Changes to an antibody Fv against a flavin reductase

The target was flavin reductase from Krasilnikovia cinnamomea, or possibly one domain of it.

Target sequence: MTASSPDEHVGQRPTWLCRACAQPWPCPDARRELLQEFQGFTSVLTIYLSAQMCEAIQDFALHHDAPPPNLYQRFLGWVRSPESGEEPSA

Starting Fv: VH: QVQLQQPGTELVKPGASVKLSCKASGYNFLIRAMHWVKQRPGQGLEWIGHILPFIGLTNYNEKFKRMATLTVDKSSSTAYMQLSSLTSEDSAVYYCARSKSFKNYAMDYWGQGTSVTVSS VL: EIQMTQTTSSLSASLGDRVTISCRASQDVSDKLNWYQQKPDGTVKLLIYYASNLQSGVPSRFSGSGSGTDYSLTISNLEQEDIATYFCQQTDDLPFTFGGGTKLEIK

Backbone model:
């Protein structure tokens, strides 16, 4: 099953899986795109991702799921890595 | 694909308000500013303002600040502009357009525009 | 607020011609100058951003140049589909402002 027209790599609520690739969002492609988009504005990117992590925590709680471990690492831990777009961790 | 969907026409009476919609798809709506632009018939383009959806931050052209209000619905990726106390001078086509990037305010995708007619 | 002036309001040229449309800002806009094409049906497209960068999908016969307060859009080898109105815009300082437009007609 191949997408002929790429979707953006955005998180699908309430699951927080990537709409385009179904990996946990932020997926490797989303991370690369976000770092590129916010080059020179890492503090703003951190604020945006912190807000998204809070929404995800709320969604996981509302659906009675145990939250996945290491949400901080998943949403924020890659933002200050010099090569975060090369080695996906989650 | 990037799409900005706007309704084609709106008819309003003088003194009334209208709320124009711009439904975005195909990109990360939250991190790129959405602009609104006015064009009266046979005339040029005027920037009304923009909104950054993830925090609701707005900037308005002072000329429109008293009549225009920009909002978003994050869950539906829809931007709105409410225009209040309309007069015949407000009859125009109103476009939404997105910023090319977070840092670049060039408007790289435009809606088809909504034609607003104010008549008694 | 920064005023953008396009002194030529309309321009007539032949297919295959090279035309240049000028835009002047009331102050230095640090190359934050964009060009848009509006077709007769109202459709608007970005052509050039940051004075000289060609937007993806725009034919290479379009080019932008200039700096400071004086900017130009050049269209080489005019085609029928280039019938449109062309607007410059500065995005250096709020409020963002457009030039008055230059309507291009083909003889």
């Amino acid at each position: 099953m191949t997408a002929s027209s790429p979707d953006e790599h955005v998180g699908q609520r309430p699951t927080w899986l990537c709409r385009a690739c179904a990996q946990p969002w932020p997926c490797p492609d989303a991370r690369r795109e976000l770092l590129q988009e916010f080059q020179g504005f890492t503090s703003v990117l951190t604020i945006y991702l912190s807000a998204q992590m809070c929404e995800a925590i709320q969604d996981f709680a509302l659906h009675h799921d145990a939250p996945p471990p290491n949400l901080y690492q998943r949403f924020l831990g890659w933002v200050r890595s010099p090569e975060s777009g090369e080695e996906p961790s989650a | 694909q990037v799409q900005l969907q706007q309704p084609g026409t709106e008819l309003v009476k003088p003194g009334a308000s209208v709320k124009l919609s711009c439904k975005a798809s195909g990109y990360n709506f939250l991190i790129r500013a959405m602009h609104w632009v006015k064009q009266r018939p046979g005339q040029g383009l005027e920037w009304i303002g923009h909104i950054l959806p993830f925090i609701g931050l707005t900037n308005y052209n002072e000329k429109f600040k008293r009549m225009a209000t920009l909002t978003v619905d994050k869950s539906s990726s829809t931007a709105y502009m409410q225009l209040s106390s309309l007069t015949s001078e407000d009859s125009a086509v109103y476009y939404c357009a997105r910023s090319k990037s977070f840092k670049n305010y060039a408007m790289d995708y435009w809606g088809q525009g909504t034609s607003v007619t104010v008549s008694s | 607020e920064i005023q953008m002036t396009q002194t030529t309001s309309s321009l007539s040229a032949s297919l295959g011609d090279r035309v240049t449309i000028s835009c002047r800002a009331s102050q230095d806009v640090s190359d934050k100058l964009n060009w848009y094409q509006q077709k007769p049906d109202g459709t608007v497209k970005l052509l050039i951003y940051y004075a000289s960068n060609l937007q993806s999908g725009v034919p290479s016969r379009f080019s932008g140049s200039g700096s400071g307060t004086d900017y130009s859009l050049t269209i080489s080898n005019l085609e029928q589909e280039d019938i449109a109105t062309y607007f410059c815009q500065q995005t250096d300082d709020l409020p963002f402002t457009f030039g008055g437009g230059t309507k291009l007609e083909i003889k």

All structures and effects on binding were predicted computationally, and none was measured.

The first mutant, L:F96→L, left predicted binding about the same (H: and L: mark the sequentially numbered heavy and light chains; target residues have no prefix). Neither side chain at this CDR-L3 position made a lasting contact with the target, and the starting design remained the current lead.

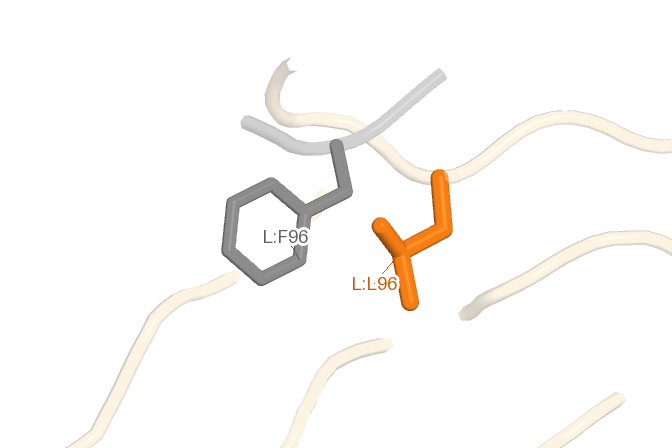
L:F96→L, with the old side chain in gray and the new one in orange; target residues, blue in close-ups, are too distant to appear here. These views use one predicted model apiece and draw its polar contacts as dashes; only those that persist from model to model count as bonds in the text.

H:F102→Y was a poorer predicted binder. In CDR-H3, H:F102 lay against E37, F38, F41 and V44 and formed a backbone hydrogen bond to E37, whereas the mutant could not be placed reliably. The added hydroxyl may have been unsuited to this largely hydrophobic patch.

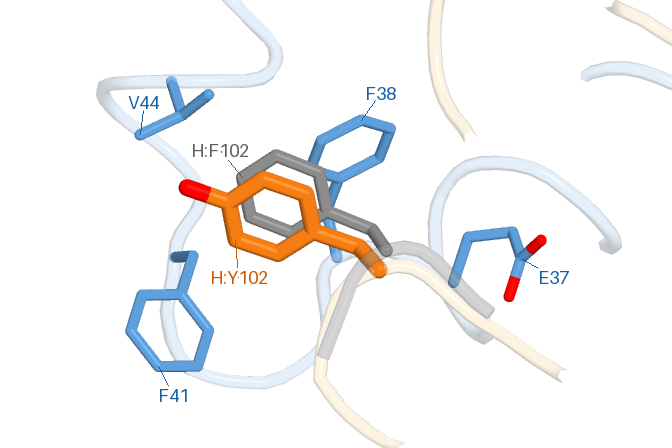
H:F102→Y with target residues E37, F38, F41 and V44.

H:S101→D gave a large predicted loss. The serine had only grazed E37, and the aspartate mutant had no dependable binding mode. Placing a carboxylate beside that glutamate plausibly caused repulsion.

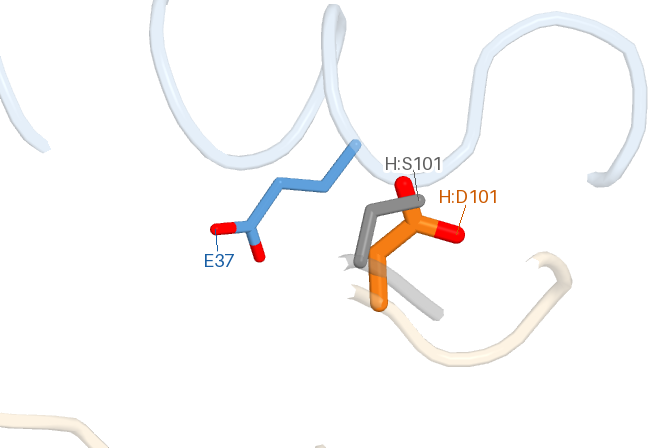
H:S101→D beside target residue E37.

H:S101→P was predicted to weaken binding greatly. The serine's marginal contact with E37 gave way to an uncertain complex. Proline restricts the backbone and lacks an amide hydrogen, so it may have distorted the loop that presented H:F102.

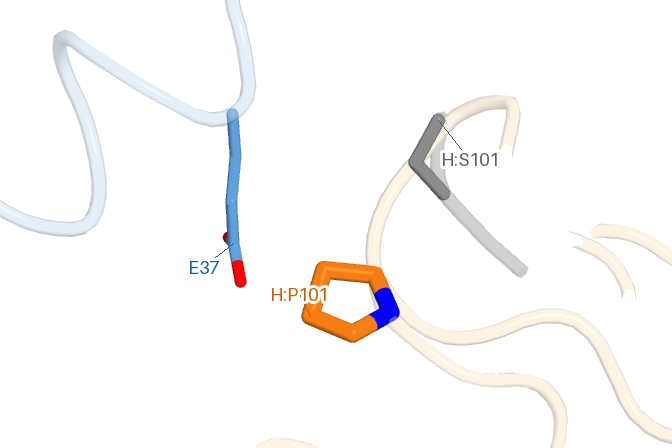
H:S101→P beside target residue E37.

H:I55→L was a better predicted binder and became the current lead. The CDR-H2 isoleucine had made no persistent contact, while leucine just reached I47, and neighboring H:F54 now also rested against I47. Moving the side-chain branch away from the backbone may have let the loop fit this hydrophobic helix surface more closely.

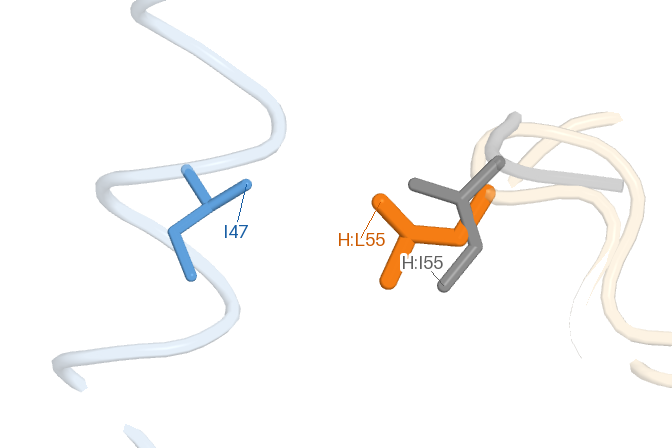
H:I55→L with target residue I47.

H:G26→S was essentially neutral for predicted binding and was not kept. Glycine and serine alike only skimmed E8 from this CDR-H1 position, so the hydroxyl brought no new interaction.

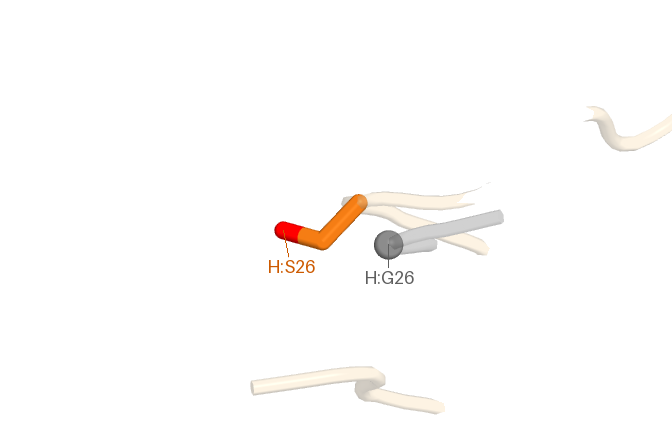
H:G26→S, with no target residue near enough to draw.

H:R32→A was expected to be a much weaker binder. The CDR-H1 arginine had formed a salt bridge with E37, which a methyl group cannot replace, and the mutant's position on the target was unresolved. This suggested that the charge pair anchored the interface.

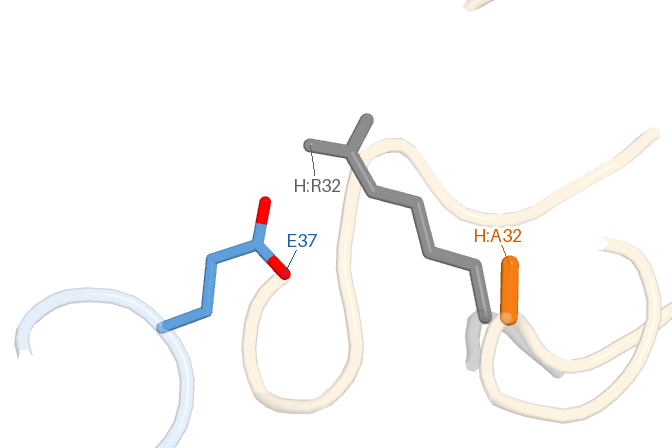
H:R32→A with target residue E37.

The double mutant H:A33→N/H:Y105→P produced a predicted gain, and both changes entered the current lead. Neither position engaged the target consistently before or after, so the contacts did not explain the result. An effect on the shapes of CDR-H1 and CDR-H3 was possible, but neither change was tested alone.

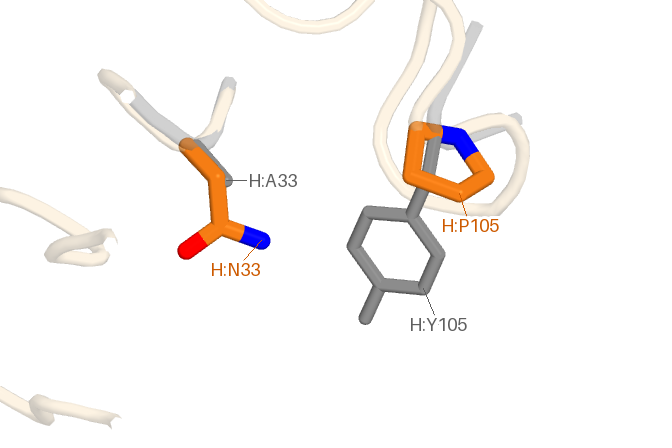
H:A33→N/H:Y105→P, with no target residue near enough to draw.

H:R32→N was a far poorer predicted binder. The salt bridge to E37 disappeared, the asparagine found no stable partner, and the Fv shifted on the target. H:I31 and H:F102 lost their contacts with E37, including the backbone hydrogen bond. A new salt bridge from H:R98 to E8 and a contact between H:K100 and E37 did not compensate. Together with the alanine mutant, this implied a need for arginine's charge, its reach, or both.

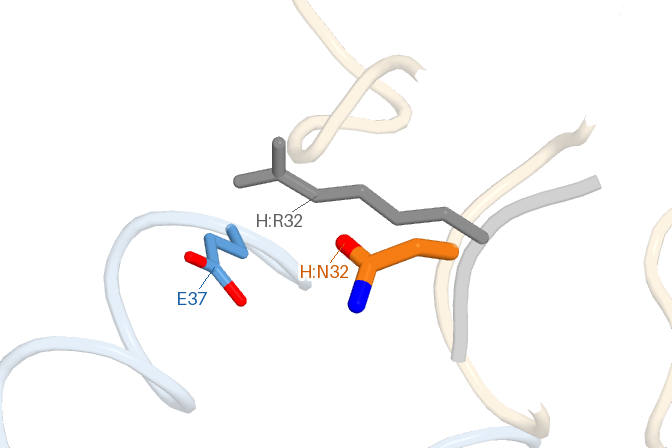
H:R32→N with target residue E37.

H:L30→R/H:F54→P led to a large predicted loss. H:L30 had leaned on Y48, and H:F54 on both I47 and Y48, but the mutant yielded no trustworthy arrangement. Introducing a charge and removing an aromatic ring probably disrupted the nonpolar cover over this helix, although the share of each change was unknown.

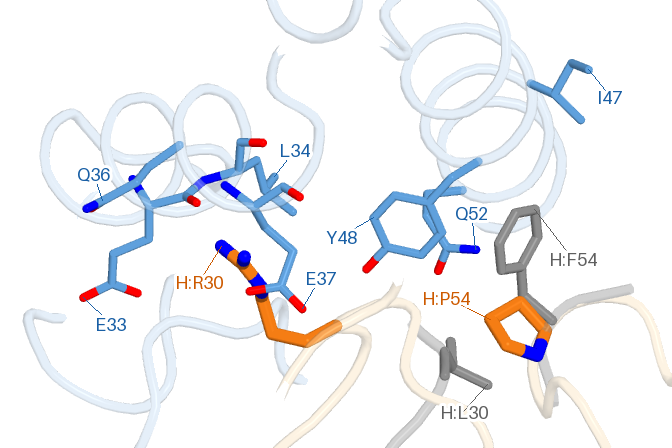
H:L30→R/H:F54→P laid onto the earlier design's pose, with target residues including I47, Y48 and Q52.

H:N28→H was predicted to weaken binding. The asparagine had contacted V10 and hydrogen-bonded to Y48. Histidine retained V10, lay against E8 with a backbone hydrogen bond, and bonded to the backbone of target histidine 9, but lost the bond to Y48. Meanwhile, H:S101 gained contact with E37 and H:I31 lost it. The bond to helical Y48 may have been worth more than the added contacts with a target loop.

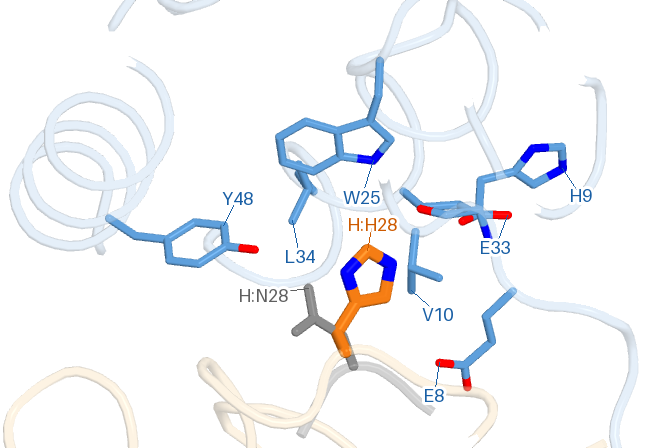
H:N28→H with nearby target residues, including E8, histidine 9, V10 and Y48.

L:F96→L, now made in the current lead, caused no appreciable change in predicted binding. As before, neither residue held a contact with the target, and the phenylalanine was retained.

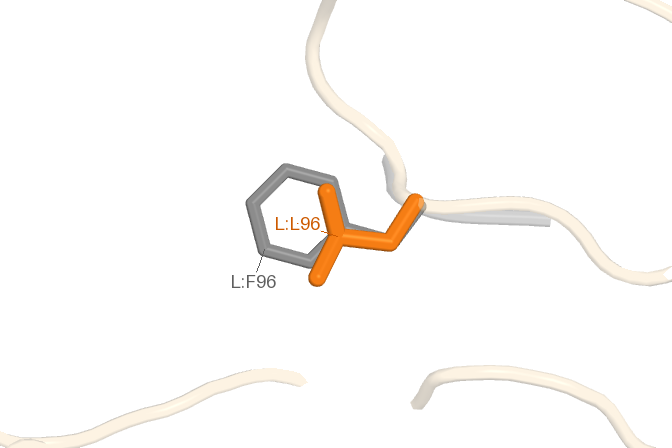
L:F96→L, with no target residue near enough to draw.

H:L30→M/H:S101→M was expected to be a weaker binder. The leucine's close fit against Y48 was replaced by glancing methionine contacts with Y48 and Q52, while H:M101 settled against Q36 and E37 where serine had hardly reached E37. Looser coverage of Y48 may have outweighed the added contact, but bulk at H:101 could also have been costly.

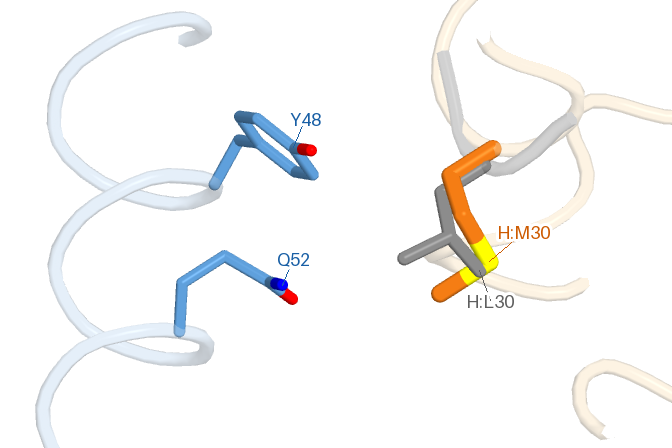
The H:L30→M change with target residues Y48 and Q52.

H:K103→R resulted in a predicted loss. The lysine lay along F41, and arginine preserved both that contact and the positive charge while also resting against Q39. The contacts therefore offered no clear reason for the preference for lysine.

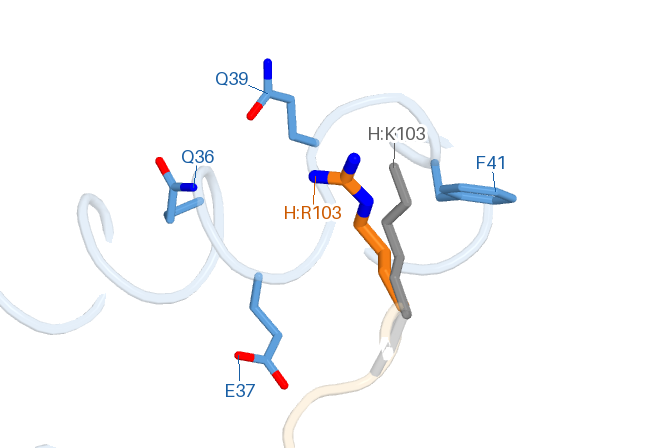
H:K103→R with target residues Q36, E37, Q39 and F41.

H:F102→I was a poorer predicted binder. Isoleucine kept the backbone hydrogen bond to E37 and the contact with F38, but gave up the packing against E37, F41 and V44. Taken with the tyrosine mutant, this suggested that the patch suited a broad, wholly nonpolar ring.

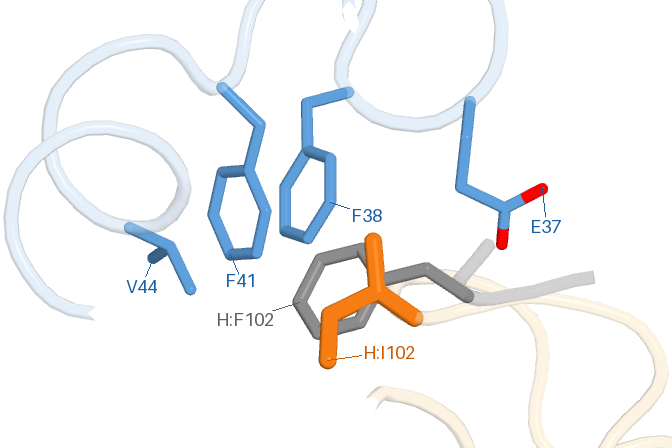
H:F102→I with target residues E37, F38, F41 and V44.

H:R98→K was predicted to strengthen binding greatly and became the current lead. Neither residue, at the base of CDR-H3, made sustained contact with the target, but the interface changed elsewhere. H:R32 added a salt bridge to E8 while keeping the one to E37, and H:N28 gained a backbone hydrogen bond to E8. H:S101 closed against E37 as H:I31 lost that contact. The smaller lysine presumably acted indirectly, letting the heavy-chain loops adjust toward these glutamates.

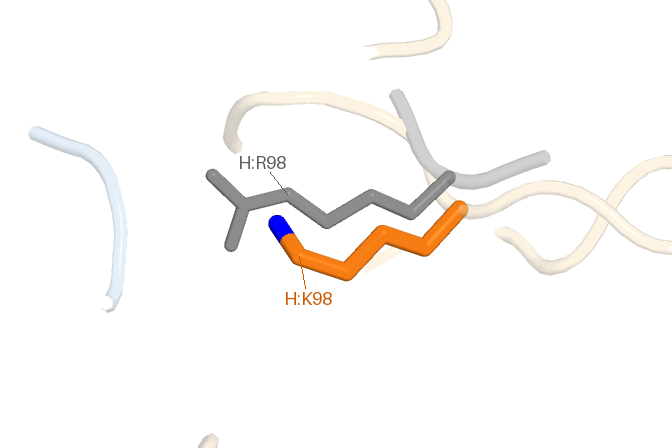
H:R98→K, with no target residue near enough to draw.

The best design overall carried H:A33→N/H:I55→L/H:R98→K/H:Y105→P. It was a far better predicted binder than the starting Fv, and its interface was modelled with confidence.

Final Fv: VH: QVQLQQPGTELVKPGASVKLSCKASGYNFLIRNMHWVKQRPGQGLEWIGHILPFLGLTNYNEKFKRMATLTVDKSSSTAYMQLSSLTSEDSAVYYCAKSKSFKNPAMDYWGQGTSVTVSS VL: EIQMTQTTSSLSASLGDRVTISCRASQDVSDKLNWYQQKPDGTVKLLIYYASNLQSGVPSRFSGSGSGTDYSLTISNLEQEDIATYFCQQTDDLPFTFGGGTKLEIK

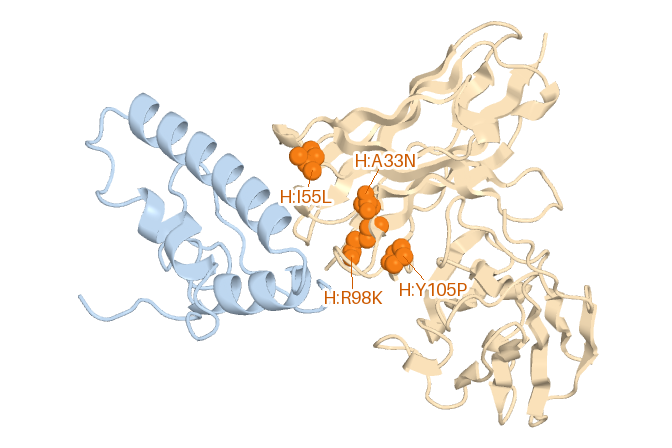
The whole final complex, with the target in pale blue, the Fv in pale orange and the side chains that differ from the start as orange spheres.

Overall, the predictions favored a heavy-chain interface that paired with the target's glutamates and covered its hydrophobic residues. They called for arginine at H:32 to bridge E8 and E37, and phenylalanine at H:102 to span F38, F41 and V44 while its backbone bonded to E37. Around Y48, the preferred arrangement combined a hydrogen bond from H:N28 with nonpolar side chains at H:L30, H:I31 and H:F54, the last also reaching V44 and I47. A small serine was favored at H:101, and lysine at H:103, where it met F41 and bonded to the backbone of Q39 in the final complex.

The predictions argued against short neutral residues at H:32, aspartate or proline at H:101, and even modest substitutions at H:28, H:102 and H:103. The predicted gains came from leaving the main contact residues intact and changing positions with little or no direct contact: leucine at H:55, lysine at H:98, and H:N33 with H:P105 as a pair.